# Tuning a minibinder against a molybdopterin-guanine dinucleotide biosynthesis protein

The target is a molybdopterin-guanine dinucleotide biosynthesis protein from Actinomycetota. The site combines exposed β-strand edges with neighboring loops and helices. All structures and binding effects described here come from computation, and none has been measured at the bench.

Target sequence: MHASGRIPIVSIVGKSDAGKTTLLEGVVSELAARGYVVATCKHHAHEVDIDVPGKDSWRHARAGARVVMVALPAQLVTIRRLERELTLDEIADEAAREGCDVLVTEGFKRTAKARIEVVRRARSRELISEPDELVALVTDDDGIEAPGVPRFALDDHRGVADFVERTFLGGARDGD

Starting binder, 64 residues: SDDYADKERIQIEVRSRESLEAARELAFSVAREYFGGARVSIQMQAILRDGAMVTLTLTRPRRR

Predicted starting complex, target first:
Amino acid sequence: MHASGRIPIVSIVGKSDAGKTTLLEGVVSELAARGYVVATCKHHAHEVDIDVPGKDSWRHARAGARVVMVALPAQLVTIRRLERELTLDEIADEAAREGCDVLVTEGFKRTAKARIEVVRRARSRELISEPDELVALVTDDDGIEAPGVPRFALDDHRGVADFVERTFLGGARDGD
Amino acid sequence: SDDYADKERIQIEVRSRESLEAARELAFSVAREYFGGARVSIQMQAILRDGAMVTLTLTRPRRR
């Protein structure tokens, strides 16, 4: 937990099927193995076929309760109504209250200003980030220009995790 | 008059002492039971600490 109360937000961006989820999973796994508490957030615009509500307890929640909690032996389920969509900063604040060190996002419409872009040449050869947003490039295409920005191979999850740690998580750690 | 708040938003949070997969599966199961027949936008958050916490935020137009 940081004394400032605010945690860094890093967004993984790229075209569909560029490998964002694979990279996110690898980076999160590396950071977690190093003892960091990682929050992730993924925007998922998808139609979900959901059955008609079948349980009376869920019906009562929908009928008027603003917050419903269901305690199970190994899980706690909380359902609450939101007045509006949460902003990325509000999501990060909630993660901070849960003791997270970093929020890593994928596919969020309102992405962080710090962006790690994945470019797979089989999908695209163009950057979508603006130059002042791009902090790292993960690609298999040597022809992409990103001056002043570190570059990593598509499968170099450890290298990207090293970068995130050094850049956002107090990376001036003594290396001894 | 215009209905400025024309969307419904529900947050489903599952905290599990078992695993991320268990928390995720339960969260989507609840979403399916709660919002059957609805087209929804889903925002999923996950925190890996002493088990897992998965949060789904579901947004849909207010429809009857």
């Amino acid at each position: 937990m940081h004394a400032s109360g605010r945690i860094p937000i890093v967004s993984i961006v790229g075209k569909s099927d560029a490998g964002k989820t694979t990279l996110l999973e690898g980076v999160v796994s590396e950071l977690a193995a190093r003892g960091y508490v990682v929050a992730t957030c993924k925007h998922h615009a998808h139609e979900v076929d959901i059955d008609v509500p079948g349980k009376d307890s869920w019906r009562h929640a929908r009928a008027g309760a603003r917050v419903v909690m269901v305690a199970l032996p190994a899980q706690l389920v909380t359902i609450r109504r939101l007045e509006r969509e949460l902003t990325l900063d509000e999501i990060a604040d909630e993660a901070a209250r849960e003791g997270c060190d970093v929020l890593v996002t994928e596919g969020f419409k309102r992405t962080a200003k710090a962006r790690i872009e994945v470019v797979r040449r089989a999908r695209s050869r163009e950057l979508i980030s603006e130059p002042d947003e791009l902090v790292a490039l993960v690609t298999d295409d040597d022809g992409i220009e990103a001056p002043g920005v570190p570059r990593f191979a598509l499968d170099d999850h450890r290298g990207v995790a090293d970068f995130v740690e050094r850049t956002f998580l107090g990376g001036a750690r003594d290396g001894d | 008059s215009d209905d400025y708040a024309d969307k419904e938003r529900i947050q489903i949070e599952v905290r599990s002492r078992e695993s991320l997969e268990a928390a995720r599966e339960l969260a989507f199961s609840v979403a399916r039971e709660y919002f059957g027949g609805a087209r929804v936008s889903i925002q999923m958050q996950a925190i890996l600490r002493d088990g897992a916490m998965v949060t789904l935020t579901l947004t849909r137009p207010r429809r009857r």

The binder's first strand pairs with the target from Ala74 to Leu82. Its second strand runs along target Thr40, Lys42 and Ile50, and its helix lies against target Trp58 and Val77. Each round makes one mutation in the working design, the best binder so far, and compares the result with it.

## The helix and the start of the first strand

Per the model, Val30Leu probably does not alter affinity for the target. Valine at this helix position packs against target Trp58, whereas the longer leucine meets target Val77. Trading one nonpolar partner for another may be an even exchange. The starting binder remains the working design.

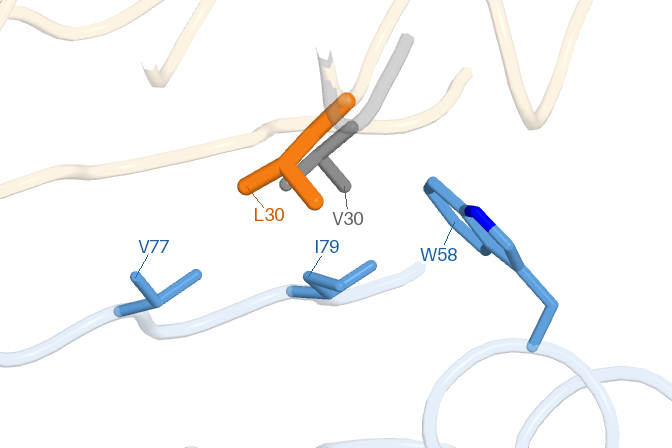
Val30Leu near target Trp58, Val77 and Ile79, with the old side chain gray, the new one orange and target residues blue. Dashes in these pictures mark polar contacts in a single prediction; the description keeps to bonds found in a majority of the models.

The Arg9Lys variant is predicted to bind neither more nor less strongly than the working design. In the first strand, Arg9 hydrogen-bonds backbone to backbone with target Leu82 and rests against Leu82, Arg84 and Glu85. Lysine keeps all of this except the Glu85 contact, which therefore seems dispensable. Arg9 stays.

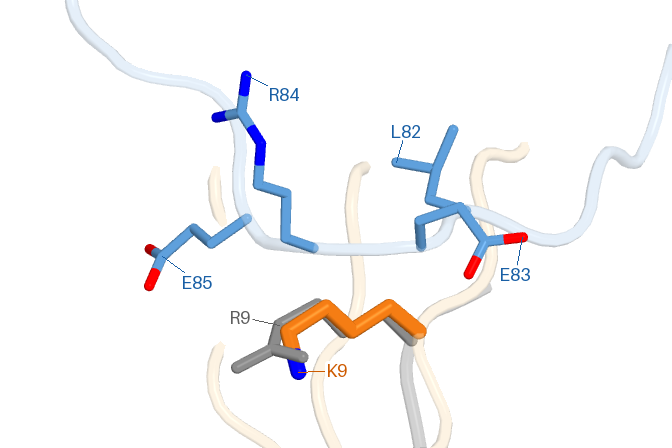
Arg9Lys beside target Leu82, Glu83, Arg84 and Glu85.

## The two paired strands

Ala38Trp is predicted to strengthen binding greatly. Ala38, in the second strand, only grazes target Val48 and Ile50. Tryptophan makes a backbone hydrogen bond with Ile50 and also hydrogen-bonds to target Asp56, a natural acceptor for an indole NH.

The surrounding interface shifts too. Binder Phe35 settles on target Trp58, displaced from which are the packing of binder Val30 and the hydrogen bond of Glu33, while binder Tyr34 leaves target Ala61. Binder Gln11 gains a hydrogen bond to target Glu94, and binder Glu13 comes close to target Glu98. The benefit may lie in this wider resettling as much as in the indole itself. This variant becomes the working design.

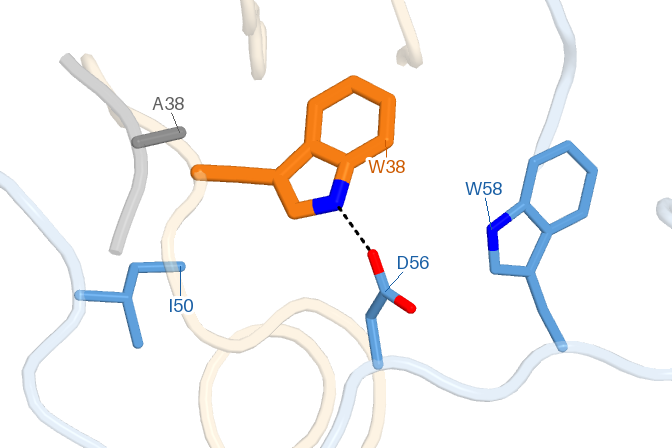
Ala38Trp with target Ile50, Asp56 and Trp58.

According to the model, Glu13Lys probably boosts affinity. Glu13, in the first strand, forms a salt bridge with target Arg80 but sits near the like charge of target Glu98. Lysine gives up the Arg80 bridge, packs against Glu98 and forms a salt bridge there, while the backbone still pairs with target Thr78. Turning a repulsion into an attraction apparently outweighs the lost bridge. Lys13 joins Trp38 in the working design.

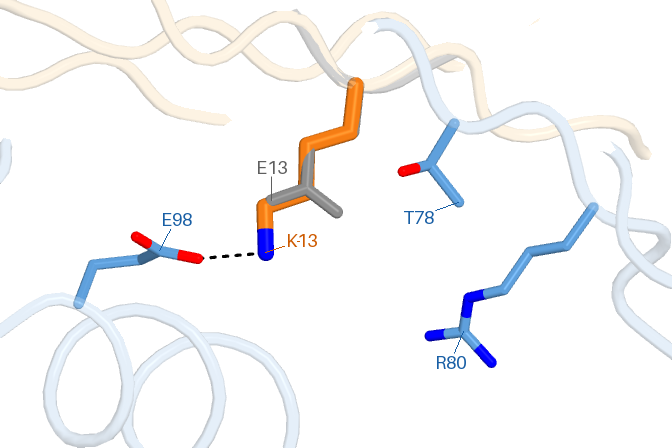
Glu13Lys among target Thr78, Arg80 and Glu98.

The Ile10Val variant comes out level with the working design in predicted binding. Ile10, in the first strand, packs on target Arg81; valine, a carbon shorter, only brushes Trp58, Ile79 and Arg80. Both β-branched residues suit a strand, and the Arg81 contact seems to add little. The mutation is not kept.

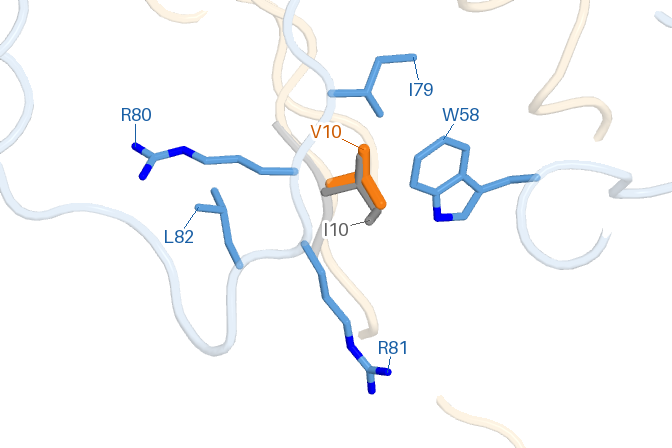
Ile10Val near target Trp58 and the stretch from Ile79 to Leu82.

Ile42Leu leaves computed binding essentially unchanged. In the working design, this second-strand isoleucine hardly reaches target Lys42. Leucine packs against target Cys41 and Ile91, and binder Ile10 picks up target Trp58, while the backbone hydrogen bond from binder Glu33 to target Ser57 disappears. Additional packing does not automatically improve a design, and Ile42 stays.

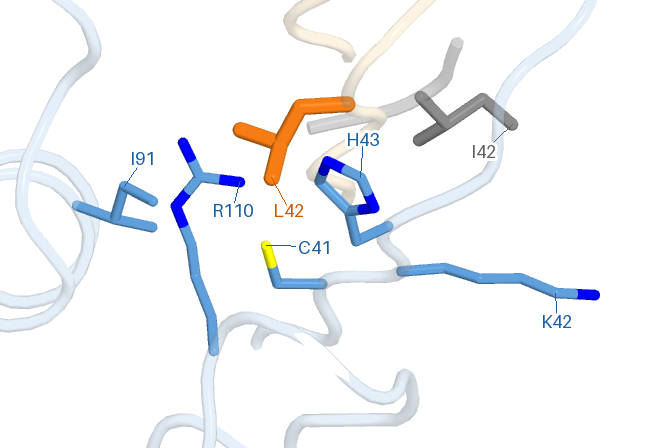
Ile42Leu near target Cys41, Lys42, His43, Ile91 and Arg110, with the old binder overlaid on the new pose.

## Around the target's acidic loop

Per the model, Arg39Ser probably lowers affinity. From the second strand, Arg39 lies against target Asp49 and forms salt bridges with Asp49 and Asp51. Serine holds no steady contact with the target, and new contacts from binder Ile10, Gly37 and Val40 do not compensate. The short side chain may simply fail to reach this surface, although this round cannot separate lost charge from lost packing. Arg39 is retained.

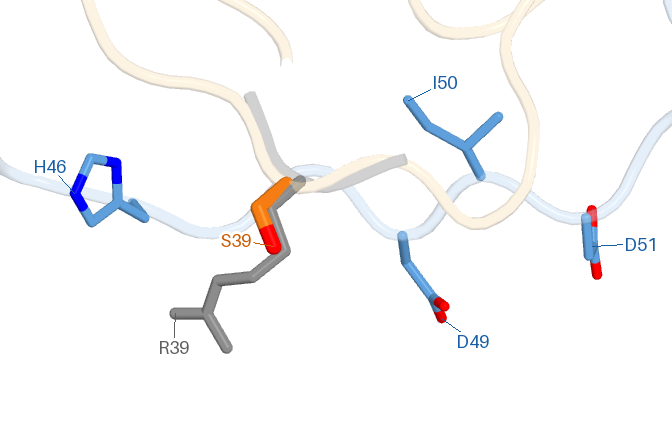
Arg39Ser facing target His46, Asp49, Ile50 and Asp51.

The Arg60Ala variant is expected to bind about as well as the working design. Arg60, in the binder's third strand, forms a salt bridge with target Asp56, whereas alanine just skims target Arg59. A new bridge between binder Glu8 and Arg59 may offset the loss, or the original may be worth little, as is common for exposed salt bridges. The working design is unchanged.

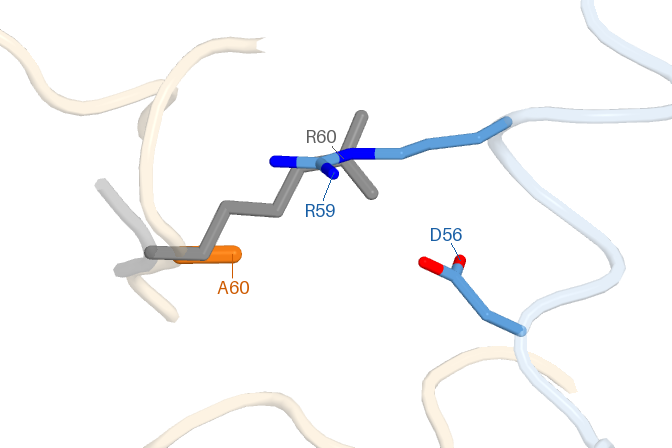
Arg60Ala near target Asp56 and Arg59.

## Side chains facing target Val77 and Asp49

Ile12Tyr is predicted to weaken binding severely. Ile12, in the first strand, lightly touches target Val77, Thr78 and Ile79. Tyrosine packs against Val77 and Ile79, but binder Val14 and Leu26 both lose Val77, and binder Ile10 loses target Arg81. The large ring probably wedges apart surfaces that already fit, showing that light contact need not mean spare room. Ile12 stays.

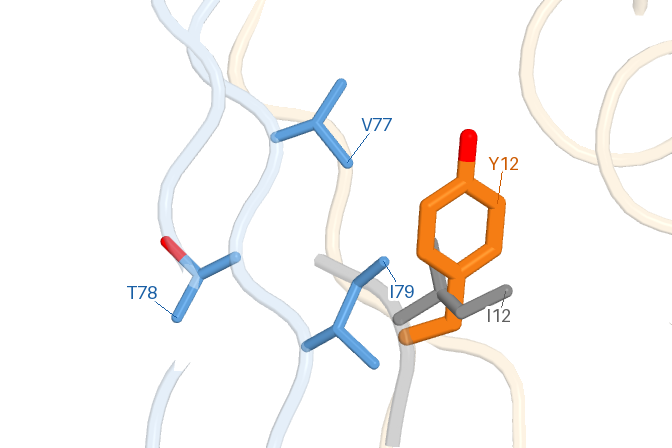
Ile12Tyr against target Val77, Thr78 and Ile79.

In the model, Arg39Met probably makes no difference to affinity. The arginine's salt bridges to target Asp49 and Asp51 vanish, but methionine lies along Asp49, Ile50 and Asp51. Binder Tyr4 and Ala31 also gain contacts, with target Glu85 and Val52 respectively. Taken with the serine result, this suggests that a long side chain covering the surface can stand in for a positive charge. With no gain, Arg39 remains.

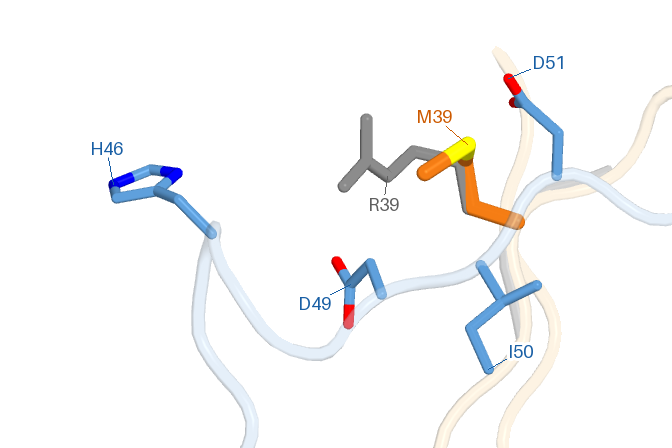
Arg39Met alongside target His46, Asp49, Ile50 and Asp51.

## The nonpolar patches

The Phe35Glu variant is predicted to be a weaker binder than the working design. Phe35, in the loop after the binder's helix, packs on target Trp58 and Ile79. Glutamate instead hydrogen-bonds to the backbone of target Gly54. Neighboring binder Tyr34 loses its packing on Trp58 and its backbone bond to target Ser57. The ring seems to anchor this loop on a nonpolar patch, so losing it affects the neighbors too. Phe35 is kept.

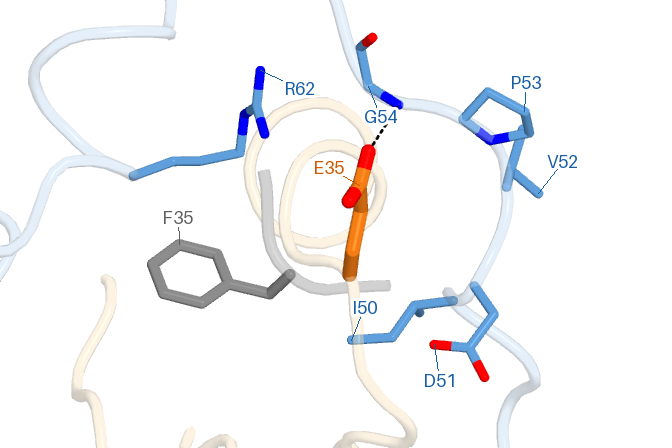
Phe35Glu near target Ile50 through Gly54 and Arg62, with the old binder overlaid on the new pose.

Met44Glu weakens predicted binding. Met44 extends from the second strand into a largely nonpolar cluster of target Ala39, Ile91, Glu94, Ala95 and Leu103. Glutamate retains only the Ile91 packing and puts a negative charge near Glu94. Lost packing and repulsion probably both contribute, and a new hydrogen bond from binder Gln43 to Glu94 does not make up for them. Met44 stays.

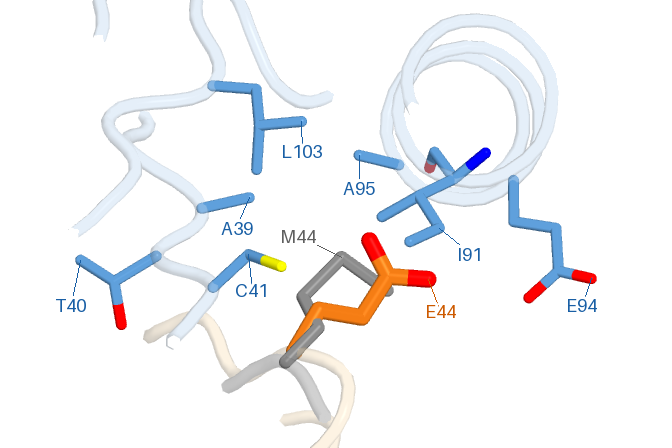
Met44Glu among target Ala39, Thr40, Cys41, Ile91, Glu94, Ala95 and Leu103.

## The first strand's ends and the loop after the helix

Per the model, Arg9Met probably has no effect on affinity. Methionine reproduces the arginine's backbone bond with target Leu82 and its packing on Leu82, Arg84 and Glu85. Since lysine is also tolerated, position 9 appears to work through its backbone and a long side chain, with no need for charge. The mutation is not carried forward.

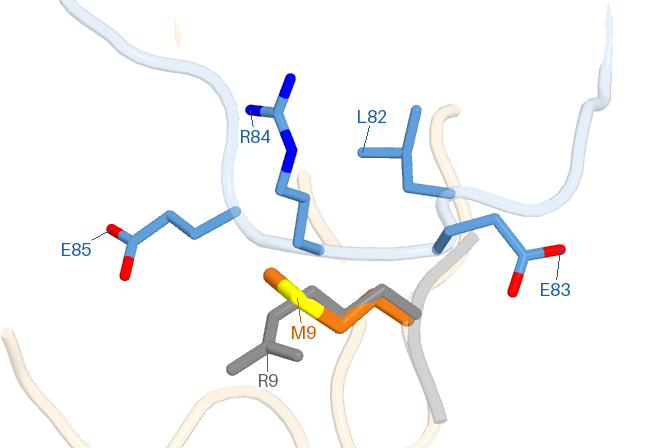
Arg9Met beside target Leu82, Glu83, Arg84 and Glu85.

The Gly37Trp variant is modelled as a much weaker binder than the working design. Gly37 opens the second strand with a backbone hydrogen bond to target Val52. Tryptophan loses that bond and packs on target Asp56, while binder Trp38 loses its own hydrogen bond to Asp56. The new ring may crowd out its neighbor, and the backbone may need glycine's flexibility here. Gly37 is retained.

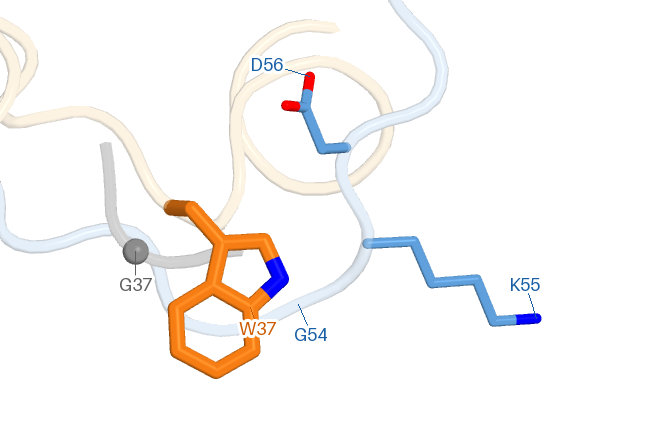
Gly37Trp near target Gly54, Lys55 and Asp56, with the old binder overlaid on the new pose.

Phe35Val is expected to weaken binding. Valine touches target Asp51 and Val52 instead of the phenylalanine's partners, Trp58 and Ile79. As with glutamate, binder Tyr34 loses its packing on Trp58 and its bond to Ser57, and the return of binder Val30 to Trp58 is not enough. Being nonpolar is apparently insufficient at this loop position, which seems to need the ring's size and shape. Phe35 stays.

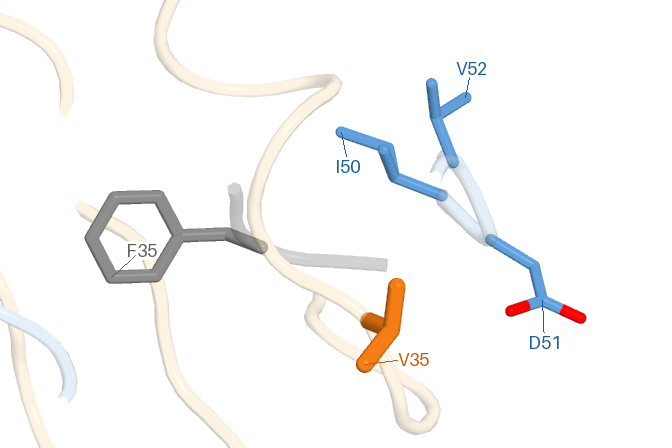
Phe35Val near target Ile50, Asp51 and Val52.

By the model's estimate, Gly36Asn probably reduces affinity. Gly36, in the same loop, makes backbone hydrogen bonds with target Lys55 and Asp56. Asparagine trades these for a hydrogen bond to the backbone of target Val52 and packing on Val52 and Pro53. Adding a side chain plausibly prevents the close approach of the two backbones. The working design keeps Gly36.

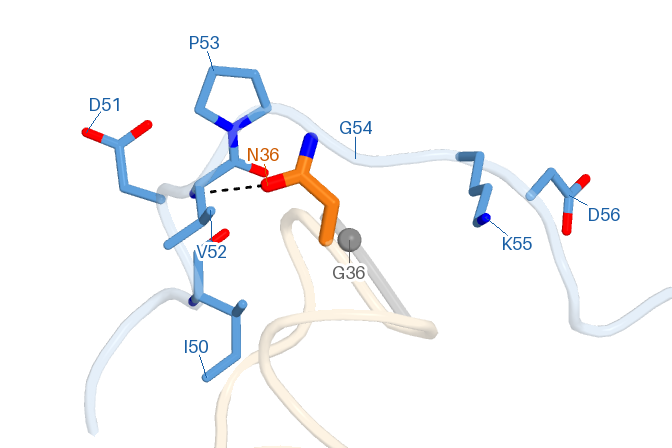
Gly36Asn along the target stretch from Ile50 to Asp56.

The Ser16Thr variant matches the working design in predicted binding. At the end of the first strand, Ser16 makes only glancing contact with target Ala74 and Gln75. Threonine hydrogen-bonds to the Ala74 backbone and packs on Gln75, but binder Glu18 loses its contact with Ala74. These changes may cancel, and Ser16 stays.

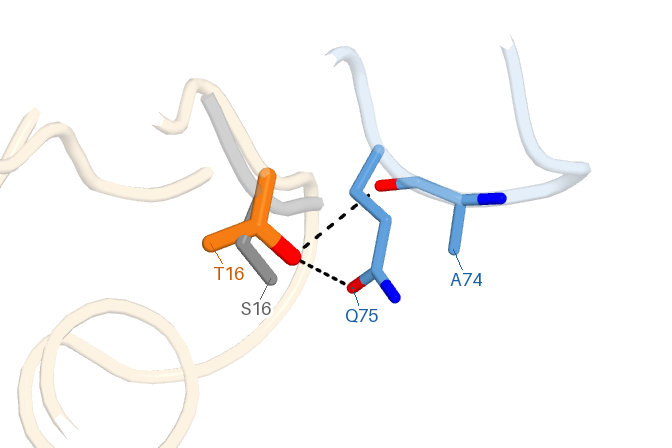
Ser16Thr beside target Ala74 and Gln75.

## The whole interface

The best design is Glu13Lys/Ala38Trp. It is predicted to bind far better than the starting binder, and the model is confident in its interface.

Final binder: SDDYADKERIQIKVRSRESLEAARELAFSVAREYFGGWRVSIQMQAILRDGAMVTLTLTRPRRR

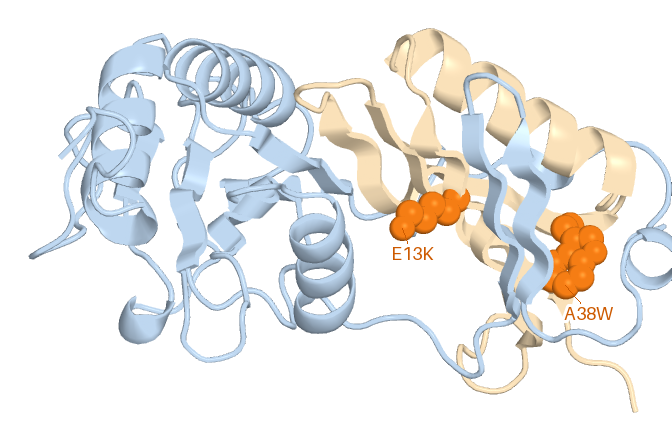
The final complex, with the target pale blue, the binder pale orange and the side chains of Glu13Lys/Ala38Trp as orange spheres.

The predictions favor a binder that pairs its backbone with both target edges, along Ala74 to Leu82 and at Thr40, Ile50 and Val52. The binder's stretch from 35 to 38 is especially sensitive. It does best with phenylalanine at 35 against target Trp58 and Ile79, glycines at 36 and 37 for close backbone contact, and tryptophan at 38 hydrogen-bonding to target Asp56.

Elsewhere, the predictions favor a positive side chain at binder position 13 facing target Glu98, a nonpolar one such as methionine at 44 against target Ile91 and Leu103, and a long one, charged or not, at 39. Binder positions 9, 10, 16, 30, 42 and 60 tolerate the substitutions tried, without gain. The changes to avoid are a bulky ring at 12, side chains in place of the loop-adjacent glycines at 36 and 37, removal of the ring at 35, a short side chain at 39, and acidic residues facing target Glu94 and Glu98.